# Fitting two helices to a GYD domain-containing protein

How do you grip a surface that mixes greasy side chains with charged and polar ones? This site on a GYD domain-containing protein from Betaproteobacteria offers tryptophan, leucine and alanines among glutamates, glutamines and serines. A binder has to cover the former while giving the latter either partners or access to water.

Target sequence: MPENGAVMEKRMALVMLNISYAPQAMEWFMTHPEDRQSQVEALFQSARCRLIGAWYVNGSNRAVFVVEGEPADTRAVGIVALASKSVISCETSDLTAFADSRAYFSRAQSIQKDYESRQTASAPSFLASNG

Starting binder, a 78-residue minibinder: SKELEELLERVRKYWEKAKRNLEEVKRQLEEAKKKYGPDSKEAKRLKRFVEFLEDQIDNSEFAMAFIREEMEEEAAAQ

The predicted pose of the binder on its target:
Amino acid sequence: MPENGAVMEKRMALVMLNISYAPQAMEWFMTHPEDRQSQVEALFQSARCRLIGAWYVNGSNRAVFVVEGEPADTRAVGIVALASKSVISCETSDLTAFADSRAYFSRAQSIQKDYESRQTASAPSFLASNG
Amino acid sequence: SKELEELLERVRKYWEKAKRNLEEVKRQLEEAKKKYGPDSKEAKRLKRFVEFLEDQIDNSEFAMAFIREEMEEEAAAQ
Repeated sequence: MPENGAVMEKRMALVMLNISYAPQAMEWFMTHPEDRQSQVEALFQSARCRLIGAWYVNGSNRAVFVVEGEPADTRAVGIVALASKSVISCETSDLTAFADSRAYFSRAQSIQKDYESRQTASAPSFLASNG
Repeated sequence: SKELEELLERVRKYWEKAKRNLEEVKRQLEEAKKKYGPDSKEAKRLKRFVEFLEDQIDNSEFAMAFIREEMEEEAAAQ
């Protein structure tokens, strides 16, 4: 939460949801083509997340959604997807946009350099992760 | 906001269509029960469609209620 009088950059997170549909949902979609974009968009709005895109994964019972929102909201967004009885599983993945790649990879390089320095200077230290 | 009003209207249209589909599938289910029996493969298939459509209606109603609440909060903040 930004404090009064401070200039704070609001950080939005991107999350990919990979869900599987129940058999009755897939059967309905195959026999009754319909546009579900607005319903899905509204469901993610109820989690305070904006739908960036929605895709069926061809040849499967899965769909992928990309949503954007505050970090706390995006961490909970999978619960909204699973509230639908038509969804039988939901896996979430944090994403980094290519436009943010310099910050992302600069941080990874810094972590790798710290790890390498610790390997040459002391007993091996494994799985140290620092954000 | 205009975006929330437009989204609400699009979801409402989906919800109305889902309700019409549910009534049609319920009619088909009653016909299938008479023709093939209540435990027939076709009747069971149509029952699963009823369950799916009821879920879609519930999800749409939840989302619309949330959007209406957001719109009320926006109006109160102006």

All structures here are computed, and every verdict on binding is a prediction drawn from them, not a measurement. Each trial alters the baseline, meaning the best design so far. Target residues are marked as such, and all others belong to the binder.

## Along the target's central helix

Trial 1. Can I order Y14→H, A63→G and I67→L together without worrying about losing binding?

Prediction: No, binding likely drops sharply. On helix 1, Y14 hydrogen-bonds to target E34, whereas histidine bonds to the backbone of target D35. On helix 2, A63 and I67 both rest against target A42, which their replacements only graze. Looser packing is a plausible cause, though no single change can be blamed. The baseline stays.

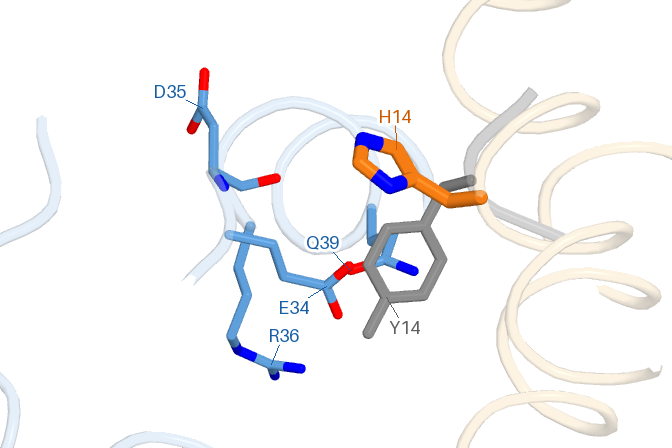
Y14→H beside target E34, D35, R36 and Q39, with the old side chain gray, the new one orange and target residues blue. Each close-up shows one of several predicted models, with close polar atoms joined by dashes; the description keeps to bonds found in a majority of the models.

Trial 2. Plainly put, does F66→N help or harm binding?

Prediction: It helps. F66, on helix 2, lies against target Q45, S46 and R48, while asparagine touches only the serine. Nearby, I67 reaches target Q45 and E73 forms a salt bridge with target R48. This polar patch may prefer a small amide to a greasy ring. N66 joins the baseline.

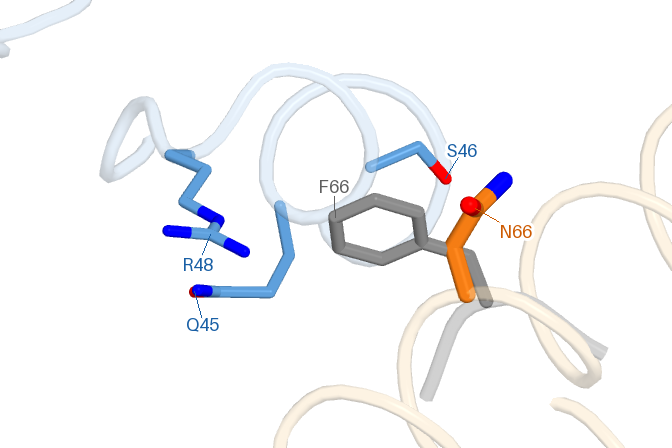
F66→N with target Q45, S46 and R48.

## Around target Q39

Trial 3. Does the Q56→H variant lose affinity for the target?

Prediction: Yes, a great deal. From helix 2, Q56 hydrogen-bonds to target R36, Q39 and S86. Histidine merely leans on target Q39, and neighboring D55 loses its bonds to target S84 and S86. A rigid ring seems a poor substitute for the flexible amide, and Q56 stays.

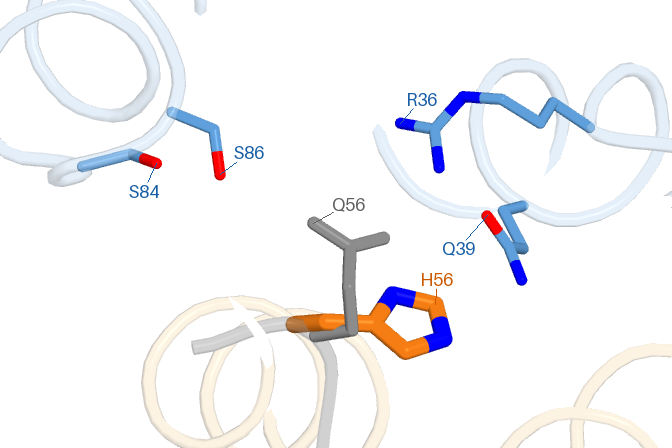
Q56→H among target R36, Q39, S84 and S86.

Trial 4. Does Y14→F make this a better binder?

Prediction: No, it is about the same. Removing the hydroxyl removes the hydrogen bond to target E34, but the ring still sits against target E34, R36 and Q39. That bond appears dispensable. The baseline keeps tyrosine.

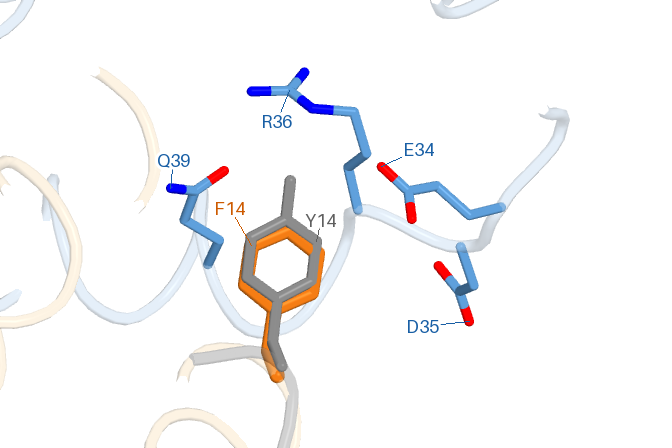
Y14→F beside target E34, D35, R36 and Q39.

Trial 5. Can I order V11→I without risking binding?

Prediction: Yes, binding should hold steady. On helix 1, isoleucine keeps valine's contact with target A42 and also reaches target Q39. The extra carbon seems to fit without adding much, and it is not carried forward.

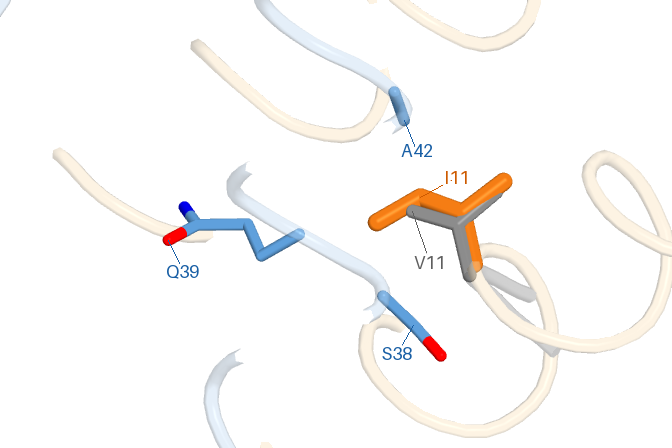
V11→I facing target S38, Q39 and A42.

Trial 6. Is Q56→Y a help or a harm to binding?

Prediction: A large harm. Where glutamine links target R36, Q39 and S86, there are no new contacts to compare, because the variant cannot be placed reliably on the target. Tyrosine may be too bulky here. The baseline stands.

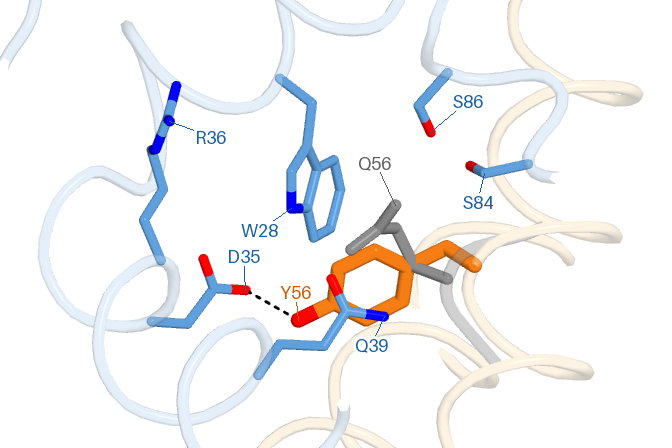
Q56→Y with target W28, D35, R36, Q39, S84 and S86.

Trial 7. Does the variant with Y14→F, E51→D and Q56→H lose affinity?

Prediction: Yes, much is lost. No dependable bound structure emerges. E51, on helix 2, has no steady target contact beforehand, and Y14→F alone is neutral, so suspicion falls on Q56→H, already costly by itself. None of the changes is kept.

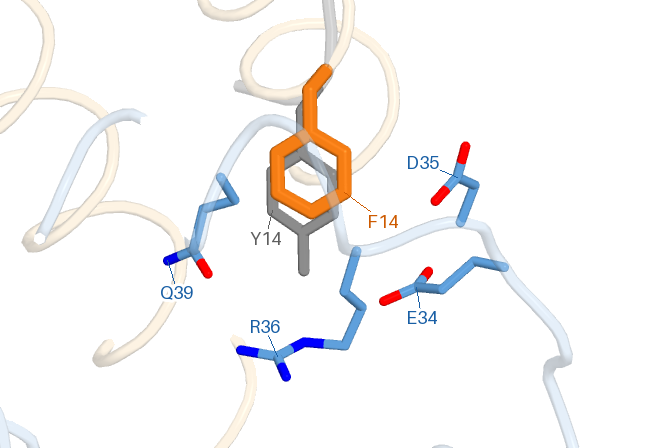
Y14→F near target E34, D35, R36 and Q39, with the variant overlaid on the earlier design's pose.

## The patch around target A25 and W28

Trial 8. Do Y14→F, R48→F and F52→L make this a better binder?

Prediction: Yes, they do. On helix 2, the binder's R48 touches target Q24 and pairs with target E27. Phenylalanine gives up that salt bridge and spreads across target A22, Q24, A25 and K85. L52 retains target A25 and W28 while releasing target F29 and S86, and F14 lies along target E34, D35, R36 and Q39. Covering the alanines with a ring may help, but this trial cannot divide the credit. All three changes enter the baseline.

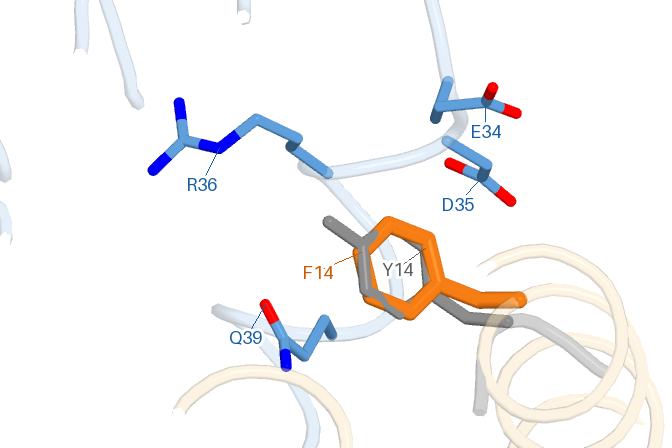
Y14→F against target E34, D35, R36 and Q39.

Trial 9. Can I order F48→L, E51→Y and L52→N and expect to keep binding?

Prediction: No, binding likely falls steeply. L48 retains only target Q24 from the ring's broad footprint. Y51 touches target K85 but lacks the salt bridge that E51 now makes there, and polar N52 loses target W28 and scarcely brushes its surroundings. Lost nonpolar cover and lost charge pairing could both contribute. The baseline is unchanged.

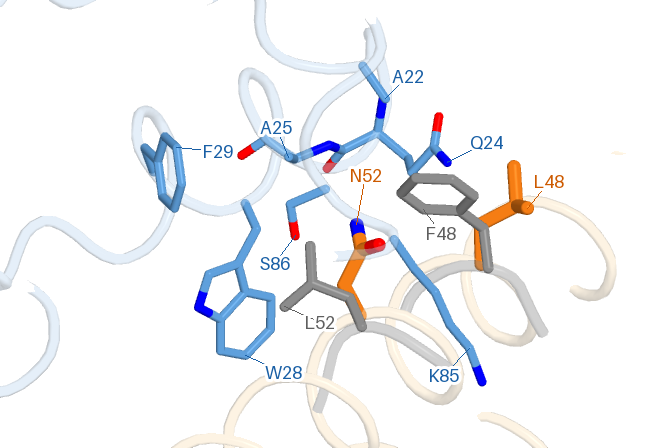
L52→N and F48→L with target A22, Q24, A25, W28, F29, K85 and S86.

Trial 10. In plain terms, does L52→F help or harm binding?

Prediction: It harms. Phenylalanine keeps target W28 and regains target F29 and S86, but leaves target A25. This reversal isolates position 52: with F48 present, leucine is favored, perhaps because it fits better one helical turn from that ring. L52 stays.

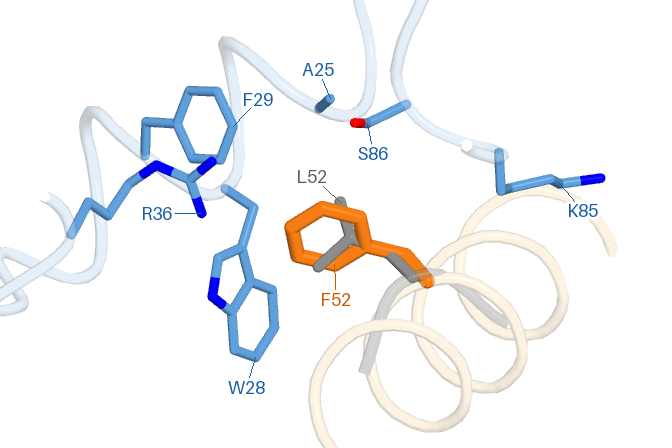
L52→F with target A25, W28, F29, R36, K85 and S86.

Trial 11. Does combining F14→R, F49→Y and L53→W cost affinity?

Prediction: Yes, heavily. In the baseline, F14 covers the stretch around target R36, while F49 and L53 on helix 2 press against target W28. The variant has no trustworthy placement, so crowding at the tryptophan and an unwelcome positive charge are only guesses. All three changes are dropped.

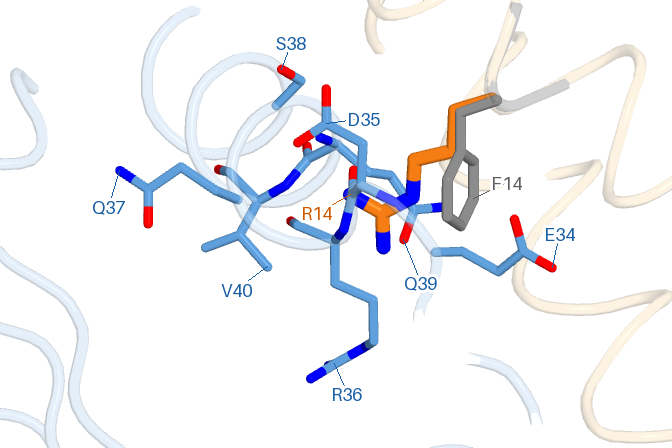
F14→R near target E34 through V40, with the variant overlaid on the earlier design's pose.

## Helix 2 and the stretch from target Q39 to R48

Trial 12. Does A63→H improve this binder?

Prediction: No, it makes a far worse one. Alanine sits against target A42. Histidine also reaches target L43, but L7 loses target A42, R10 loses its hydrogen bond to target S38, and F14 leaves target R36. The larger side chain may wedge helix 1 away. A63 stays.

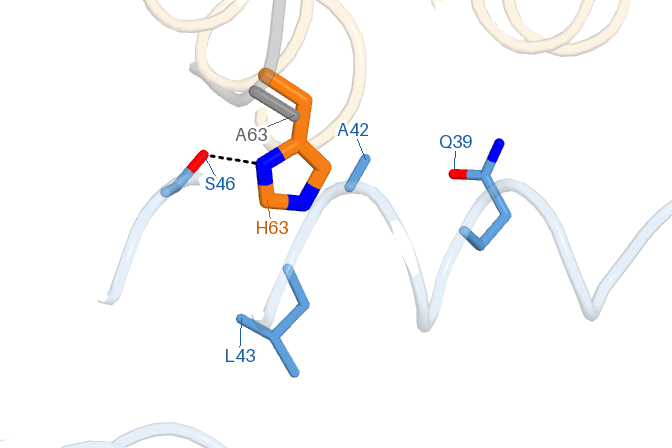
A63→H facing target Q39, A42, L43 and S46.

Trial 13. Can I order E51→Y, Q56→W and E70→H without fear of weaker binding?

Prediction: No, a large drop is likely. The original residues supply a salt bridge to target K85, a backbone hydrogen bond with target Q39 and a hydrogen bond to target Q45, respectively. The variant's position on the target is too uncertain to read. Another ring at 56 is a reasonable suspect, though not isolated here. The baseline holds.

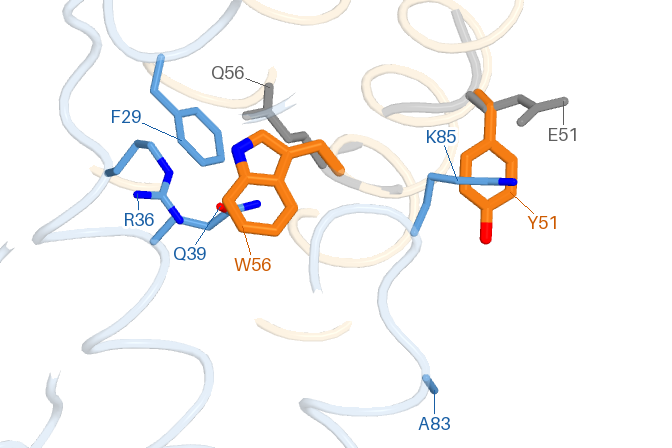
Q56→W and E51→Y near target F29, R36, Q39, A83 and K85, with the variant overlaid on the earlier design's pose.

Trial 14. Does F62→K help binding or harm it?

Prediction: It helps. Both side chains touch target S46, while helix 1 shifts: V11 gains target A42, for example, and R10 loses its bond to target S38. The contacts do not clearly explain the gain, although lysine may suit this polar spot better. K62 is carried forward.

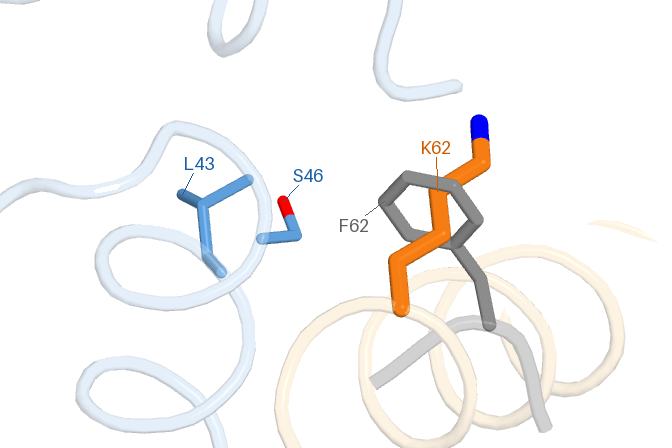
F62→K beside target L43 and S46.

Trial 15. Does the N66→F variant lose affinity?

Prediction: Yes, by a wide margin. In this baseline, N66 hydrogen-bonds to target R48 and to the backbone of target Q45 and S46. Phenylalanine touches the same residues but cannot form those bonds, which probably explains the loss. N66 stays.

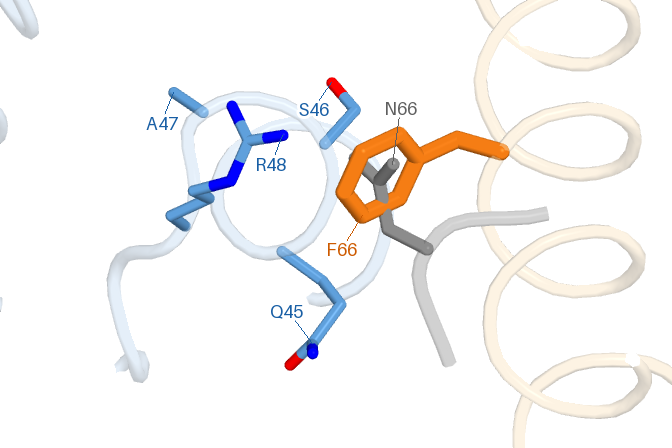
N66→F with target Q45, S46, A47 and R48.

Trial 16. Does N59→V make for a better binder?

Prediction: No, a much worse one. Both residues contact target L43. Elsewhere, L52 gains target S86 and K17 loses its salt bridge with target D35. The local contacts offer no explanation, though valine branches close to the backbone and may fit this helical position poorly. N59 stays.

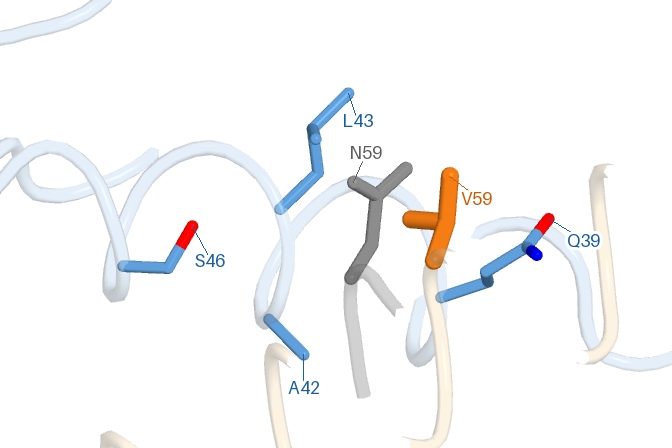
N59→V with target Q39, A42, L43 and S46.

## The whole interface

The best design comes from trial 14 and carries Y14→F, R48→F, F52→L, F62→K and F66→N. It is predicted to bind far better than the start, with a confidently modeled interface.

Final sequence: SKELEELLERVRKFWEKAKRNLEEVKRQLEEAKKKYGPDSKEAKRLKFFVELLEDQIDNSEKAMANIREEMEEEAAAQ

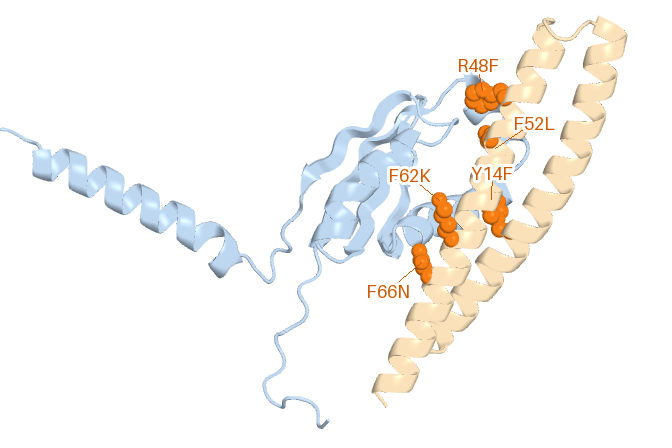
The final complex, with the target pale blue, the binder pale orange and side chains that differ from the start as orange spheres.

The predictions favor nonpolar cover around target A25 and W28, supplied by F48, F49, L52 and L53. Of these, only leucine at 52 has its advantage tested alone. In the middle, they favor glutamine at 56, asparagine at 59 and a small alanine at 63. Helix 1 allows some choice, accepting tyrosine or phenylalanine at 14 and valine or isoleucine at 11.

Near target S46 and R48, the predictions favor polar side chains: lysine at 62 and a hydrogen-bonding asparagine at 66. Modeled salt bridges from R10, K17, R45, E51 and E69 complete the interface. The choices they disfavor are rings at 56, valine at 59, histidine's bulk at 63, and phenylalanine at 62, at 66, or at 52 alongside F48.